Design review: a nanobody against the helix-and-strand face of a Dabb family protein

The site on this target, a Dabb family protein from Actinocrinis sp., poses a mixed chemical problem. Its middle is greasy and fairly flat, built from small alanines, a leucine, a proline and a tryptophan, while acidic side chains sit around it. A binder has to cover the greasy part closely and still give the acids and the exposed backbone something polar to pair with. Structures and outcomes alike are computed, read from a model's own scoring of the interface, and nothing here was measured.

Target sequence: MIRHIVMMKLKDGLGRDDPGVVAAADALTALGPALEPVRHWETHWCFGSRPVSNDFVLICDVDDEAALQAYLTDPEHRKVAAGLAEHFVLSVADFSYAA

The binder was a nanobody, and its residues are numbered sequentially along the chain shown, not by an antibody scheme.

Starting binder sequence: EVQLVESGGGLVQTGDSLRLSCAASGSISSISIMAWFRQAPGKQRELVAGVTSSGSTYYADFAKVRFTISRDTAKQTVYLQMSSLRPEDTAVYYCAVLSGGNIYWGQGTQVTVSS

Computed backbone of the complex, before any changes:
């Protein structure tokens, strides 16, 4: 099992209530079924105001590296990811664990 | 332009069932995901369930046992069958469509579950 974590920090000058930001975050939240099969999919607006704090987070589980690559190359994922990258700086963590 | 029309909400009692439906129309060349979200008073909107055109589904943990999502691709319609309803399921339920990297929303339908 692979856990895929994406931490997202708003670019300078953007707010959590900006319509483009809200739309990008909601699109990511709805994207979960594009993982086949989807084991776990959750997104959260984060709290905290420290310089190292992030604004939005995705946590999901994929079965293996092939499933991860199929998700990453999915056309809808690529378009959603492009929209996120317009508003957020993204940091990714992927690690294996026993299910 | 994308138009989403939800229906099937209402006032019901604890333990009742409801079926929500949402029809998508307009200038959508392809719909990759149809989904249901909900928003309770004072809370953030949360995903309930989603379904792809191929029939793959996802459920939030609270919905996994009691709710069923289904899709009629020919009618571009998504359904949410809700069973064993509880007062905590009270919310406005929103239909959502993900197409071309953009999310589109319906107006919402109220579901109220009395004890």
């Amino acid at each position: 099992m692979i856990r895929h974590i994406v931490m997202m920090k708003l670019k300078d000058g953007l707010g959590r209530d900006d319509p483009g930001v809200v739309a990008a975050a909601d699109a990511l939240t709805a994207l979960g079924p594009a993982l086949e099969p989807v084991r776990h999919w959750e997104t959260h607006w984060c709290f905290g105001s420290r310089p190292v704090s992030n604004d939005f987070v995705l946590i999901c589980d994929v079965d293996d590296e092939a499933a991860l690559q199929a998700y990453l190359t999915d056309p809808e994922h690529r378009k959603v990811a492009a929209g996120l990258a317009e508003h957020f700086v993204l940091s990714v963590a992927d690690f294996s664990y026993a299910a | 332009e994308v138009q989403l029309v939800e229906s099937g909400g209402g006032l019901v009692q604890t333990g009742d069932s409801l079926r929500l439906s949402c029809a998508a129309s307009g200038s959508i060349s392809s719909i990759s995901i149809m989904a249901w979200f909900r928003q309770a008073p004072g809370k953030q909107r949360e995903l309930v369930a989603g379904v792809t055109s191929s029939g793959s589904t996802y459920y939030a943990d609270f919905a996994k046992v009691r709710f069923t999502i289904s899709r009629d691709t020919a009618k571009q319609t998504v359904y949410l069958q809700m069973s064993s309803l509880r007062p905590e399921d009270t919310a406005v339920y929103y239909c959502a469509v993900l197409s071309g990297g953009n999310i589109y929303w319906g107006q919402g339908t109220q579901v109220t579950v009395s004890s």

In the starting model, binder Ile103 in CDR3 packed on target Ala23, Asp26 and Ala27, and Leu98 covered Ala27, Leu31, Glu76 and Val80. The backbones of Gly100 and Gly101 hydrogen-bonded to target Glu76, as did Ser32 in CDR1. In CDR2, Thr52 packed on Pro33, Ser54 and Ser56 hydrogen-bonded to Glu36, and Tyr58 lay over Pro33, Val38, His40 and Trp41. This was the first reference.

The first design carried I103N, in CDR3. Provided I103N is present, the binder's hold on the target is predicted to loosen greatly. Ile103 had packed on target Ala23, Asp26 and Ala27; with Asn103 the model settled on no reliable placement, so there were no new contacts to read. A polar amide is probably a poor match for the alanines there. The reference was unchanged.

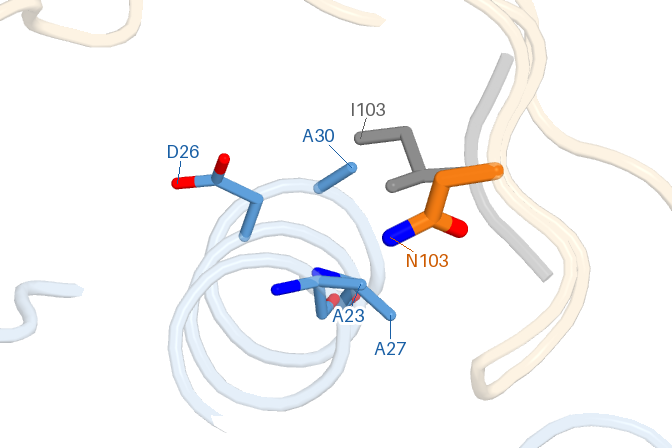
I103N, with the old side chain gray, the new one orange and target residues Ala23, Asp26, Ala27 and Ala30 blue; the variant is laid onto the earlier design's pose. The close-ups each come from a single predicted structure, whose polar contacts are dashed; the discussion ignores those that don't recur across predictions.

The next design carried G101S, also in CDR3. Checked in silico, G101S looked like a severe binder downgrade. Gly101 had used its backbone to hydrogen-bond to target Glu76, and the model could not place the serine version with confidence. Glycine has no side chain, so even a small one may crowd this spot. The reference stayed as it was.

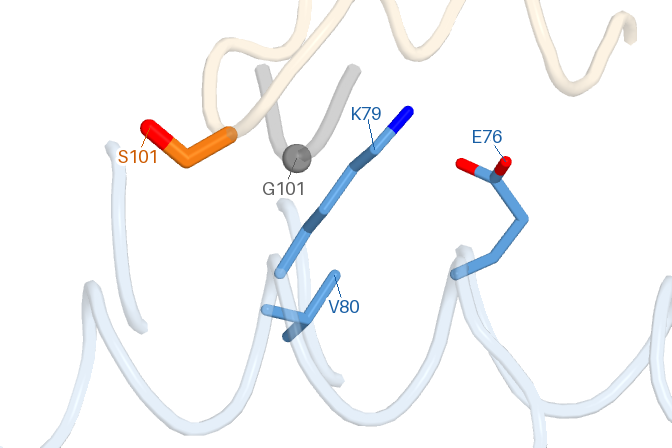
G101S, shown with target residues Glu76, Lys79 and Val80.

G50P came next, at the start of CDR2. Computed for G50P: far weaker binding to the target. Gly50 had made only marginal contact with target Pro33, and the proline version gave no dependable pose. The contacts cannot explain the loss directly, though the added bulk is a likely suspect. The reference was kept.

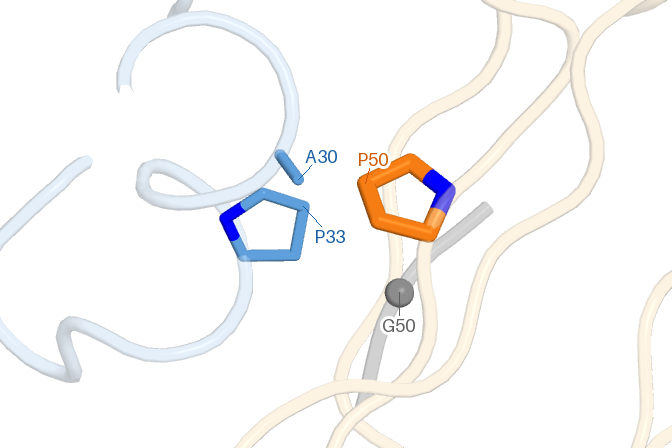
G50P, shown with target residues Ala30 and Pro33.

The same position was then given asparagine, G50N. If the binder is given G50N, it will likely bind the target much worse. Again a glycine that only grazed target Pro33 was replaced, and again the model reached no trustworthy arrangement. Asparagine is both bulkier and more polar than glycine, and either could be at fault. The reference did not move.

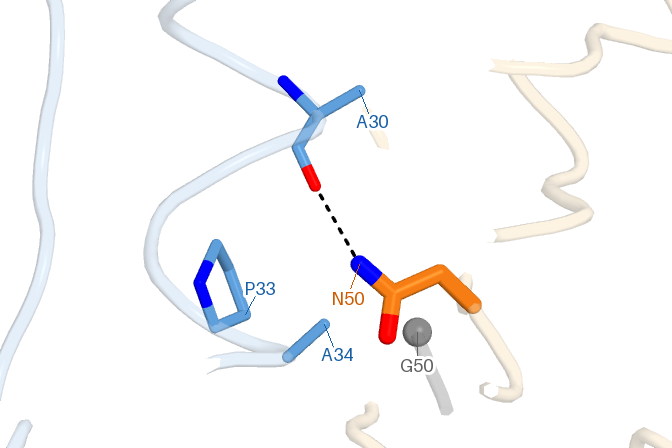
G50N, shown with target residues Ala30, Pro33 and Ala34.

The following design carried S99N, in CDR3 between Leu98 and Gly100. Swap in S99N and the binder ends up, by prediction, a weaker binder, a plain loss. Ser99 had lightly brushed target Glu76, and Asn99 kept no steady contact. Elsewhere, binder Ile33 moved its packing from target Pro33 to Ala34, Thr52 picked up Ala34, Ser56 stopped packing on Glu36 and Tyr58 left Val38. The larger side chain may have shifted the binder slightly. The reference was retained.

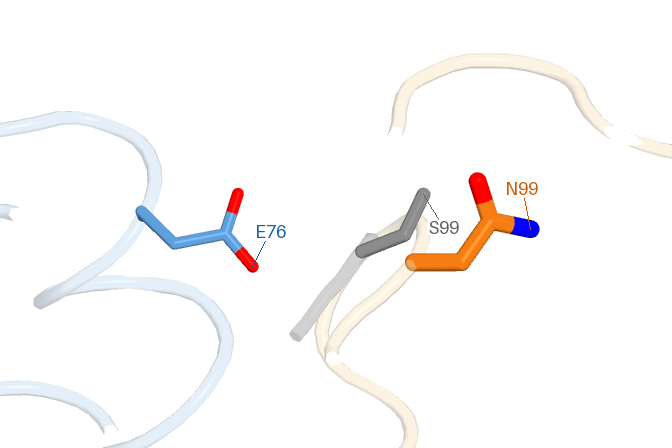
S99N, shown with target residue Glu76.

G101A returned to the glycine next to Gly100. Predicted binding verdict, G101A in the binder: much worsened. The reference glycine's backbone hydrogen bond to target Glu76 could not be confirmed, because the alanine version had no settled pose. Alanine adds only a methyl group, which suggests that room is very short here. The reference carried on unchanged.

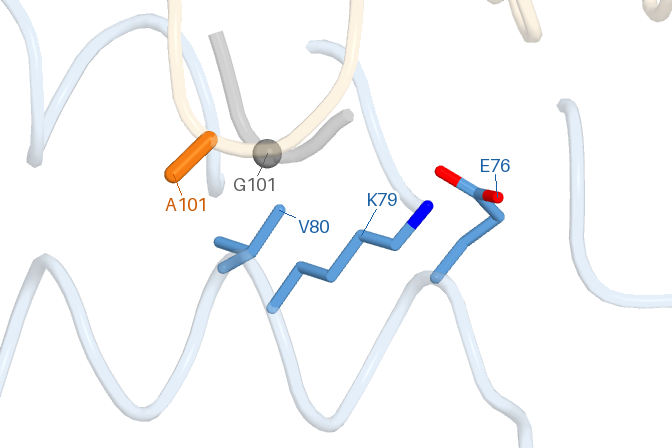
G101A, shown with target residues Glu76, Lys79 and Val80.

T52D altered the middle of CDR2. Provided T52D is present, the binder's hold on the target is expected to loosen greatly. Thr52 had packed on target Pro33, whereas Asp52 made only faint contact with Ala34. Binder Ile33 also traded Pro33 for Ala34, Ser56 lost its packing on Glu36, and Tyr58 lost Val38 while gaining a hydrogen bond to the backbone of Ala30. Binder Gln44 newly touched target Trp45. A negative charge probably sits badly against a greasy proline and alanine. The reference was not replaced.

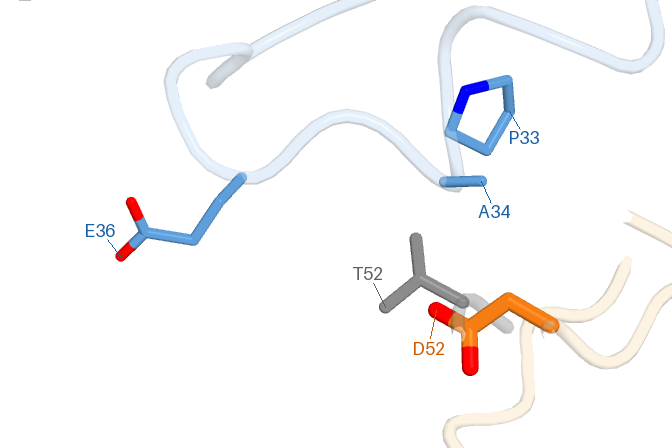
T52D, shown with target residues Pro33, Ala34 and Glu36.

S56N changed a serine later in CDR2. Checked in silico, S56N looked like a clear binder upgrade. Ser56 had hydrogen-bonded to target Glu36 and packed on it. Asn56 kept the packing, and its side chain hydrogen-bonded instead to the backbone of Pro33 and Leu35. The longer amide probably reaches backbone groups that serine could not. S56N was carried forward, and the reference now contained Asn56.

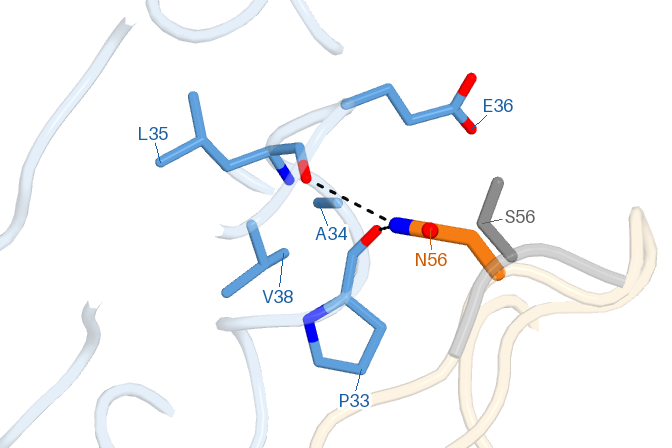
S56N, shown with target residues Pro33, Ala34, Leu35, Glu36 and Val38.

On that new reference, G50M was tried. Computed for G50M: far weaker binding to the target. Gly50 still only skimmed target Pro33, and the methionine version had no firm pose. Methionine is greasy, like the surface it faces, so its size is the likelier problem. The reference with Asn56 stood.

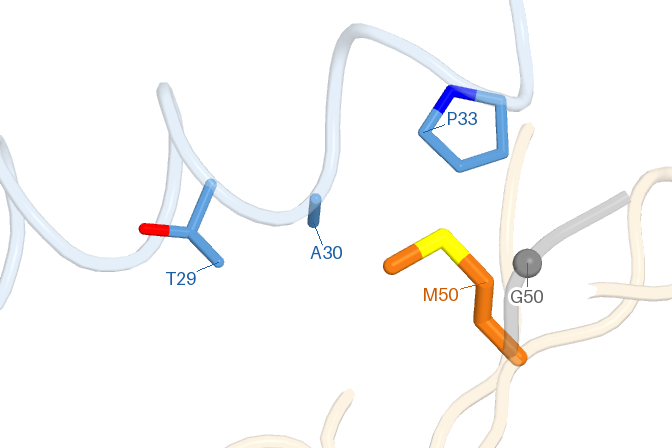
G50M, shown with target residues Thr29, Ala30 and Pro33.

G50L put leucine at the same place. If the binder is given G50L, it will likely bind the target much worse. Here there was a pose to read: Leu50 packed on target Ala30 and Pro33, more than glycine ever did. But binder Ser32 lost both its hydrogen bond to Glu76 and its packing there, and Ile33 gave up Leu31 for Ala34. The new bulk seems to have cost neighbors more than it earned. The reference remained in place.

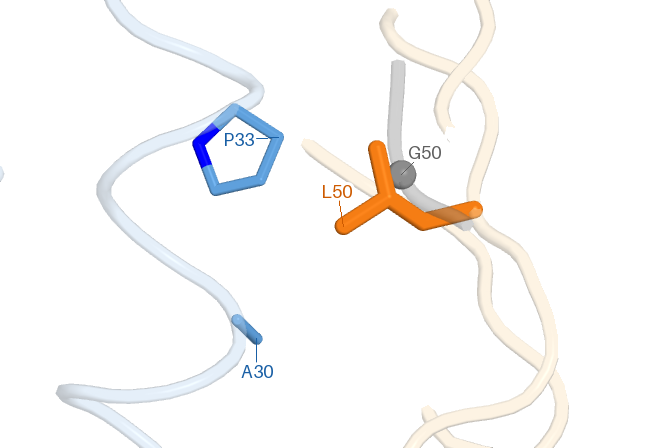
G50L, shown with target residues Ala30 and Pro33.

T52W then placed a large aromatic in the middle of CDR2. Swap in T52W and the binder ends up, by prediction, a far weaker binder. Thr52 had packed on target Pro33, and no credible pose emerged for Trp52. Tryptophan suits proline in general, so it may simply be too big for this position. The reference was left alone.

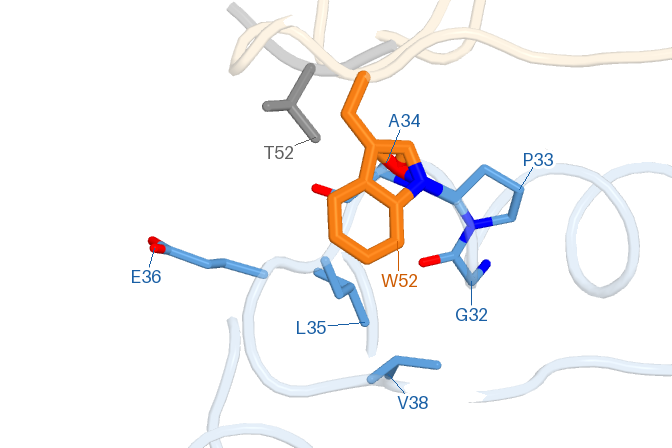
T52W, shown with target residues Gly32, Pro33, Ala34, Leu35, Glu36 and Val38.

I103M went back to the CDR3 isoleucine. Predicted binding verdict, I103M in the binder: much worsened. Met103 kept target Ala27 and reached Ala30, but lost Ala23 and Asp26. Binder Ile33 picked up Ala30 and Thr52 picked up Ala34, while Ser32 lost its hydrogen bond to Glu76 and Asn56 lost both of its backbone bonds, to Pro33 and Leu35. A longer, more flexible side chain probably fills the spot less neatly. The reference was unaltered.

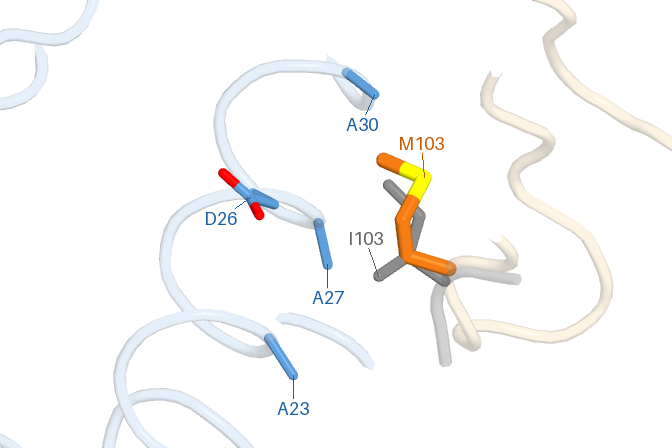
I103M, shown with target residues Ala23, Asp26, Ala27 and Ala30.

I103V shortened the same side chain. Provided I103V is present, the binder's hold on the target is predicted to loosen greatly. Val103 still packed on target Asp26 and Ala27 but no longer on Ala23, and binder Gln44 gained Trp45. Valine is one carbon smaller, which may leave Ala23 uncovered, though so small a change in contacts hardly accounts for so large a drop. The reference persisted.

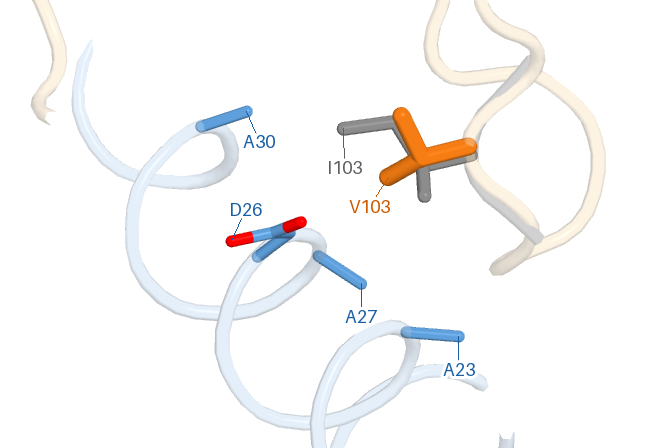
I103V, shown with target residues Ala23, Asp26, Ala27 and Ala30.

I103L kept the size but changed the branching. Checked in silico, I103L looked like a severe binder downgrade. Leu103 packed on target Asp26, Ala27 and Ala30, missing Ala23. Binder Asn56 lost its bonds to the backbone of Pro33 and Leu35, Tyr58 lost Val38, and Ile33 gained Ala34. As leucine matches isoleucine in size and greasiness, shape is the probable difference. The reference was held.

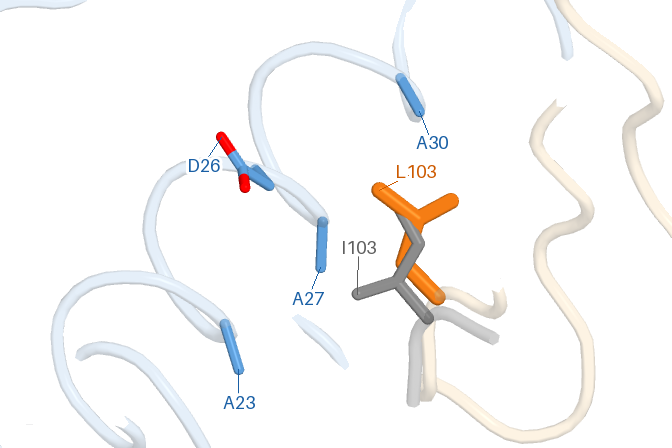
I103L, shown with target residues Ala23, Asp26, Ala27 and Ala30.

Y58I replaced the CDR2 tyrosine. Computed for Y58I: essentially unaltered binding to the target. Tyr58 had packed on target Pro33, Val38 and Trp41 and hydrogen-bonded to the backbone of Trp41. Ile58 gave up that bond, kept the packing and added Gly32, while binder Leu98 lost Glu76. Greasy contact may have made up for the missing bond. With no gain, Tyr58 stayed in the reference.

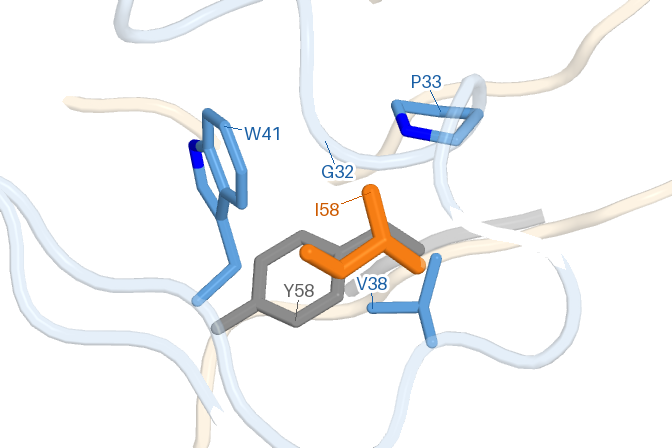
Y58I, shown with target residues Gly32, Pro33, Val38 and Trp41.

T57A changed the residue just before it. If the binder is given T57A, it will likely bind the target better, by a clear margin. Thr57 had made no steady contact with the target, and Ala57 came only lightly near Val38. The contacts do not explain the gain. T57A was carried forward beside S56N.

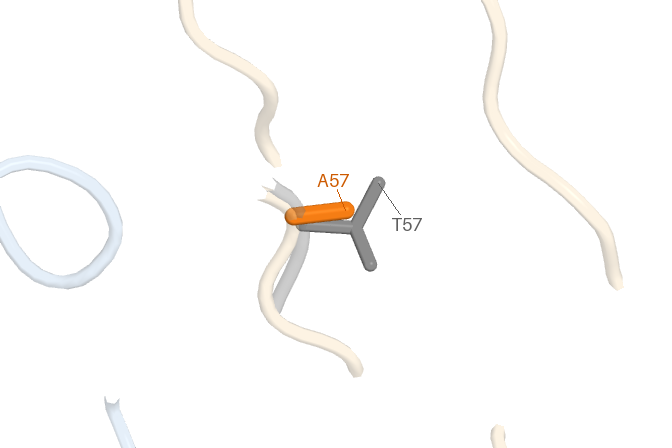
T57A, with no target residue close enough to be drawn.

The best design overall was therefore the start plus S56N/T57A, predicted to bind far better than the start.

Final binder sequence: EVQLVESGGGLVQTGDSLRLSCAASGSISSISIMAWFRQAPGKQRELVAGVTSSGNAYYADFAKVRFTISRDTAKQTVYLQMSSLRPEDTAVYYCAVLSGGNIYWGQGTQVTVSS

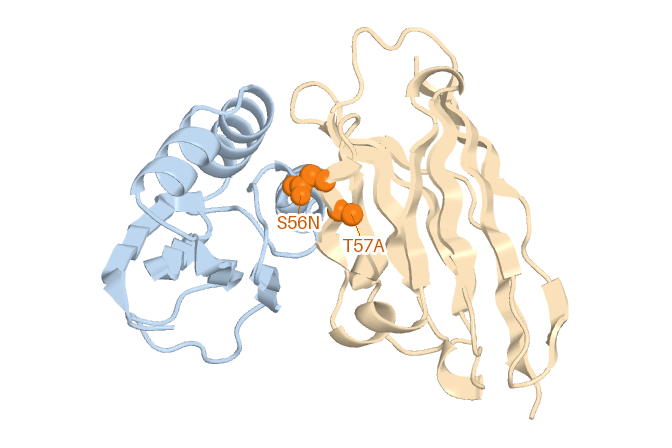
The whole final complex, with the target pale blue, the binder pale orange and the side chains that differ from the start as orange spheres.

Its modelled interface also showed a salt bridge between binder Arg45 and target Asp26 that the starting model lacked, and the contacts do not reveal what brought it about.

What the predictions favor for this target is a close, greasy fit framed by a few polar contacts. Position 103 wants isoleucine against Ala23, Asp26 and Ala27: asparagine, methionine, valine and leucine all fell far behind, so greasiness alone is not enough. Positions 50 and 101 want glycine, since every side chain tried at either was heavily penalized. Position 52 favors threonine on Pro33 over a charge or a large aromatic. Position 56 favors asparagine, long enough to bond with the backbone of Pro33 and Leu35 while packing on Glu36. Position 57 favors alanine over threonine, for reasons still unclear. Position 58 accepts tyrosine or isoleucine, provided it covers Pro33, Val38 and Trp41. Position 99 did better with serine than with asparagine, the one alternative tried. Ser32, Ile33 and Leu98 hold much of the remaining surface, but they were never varied, so their needs are inferred from contacts alone. Above all, avoid added bulk at the glycines and negative charge over Pro33.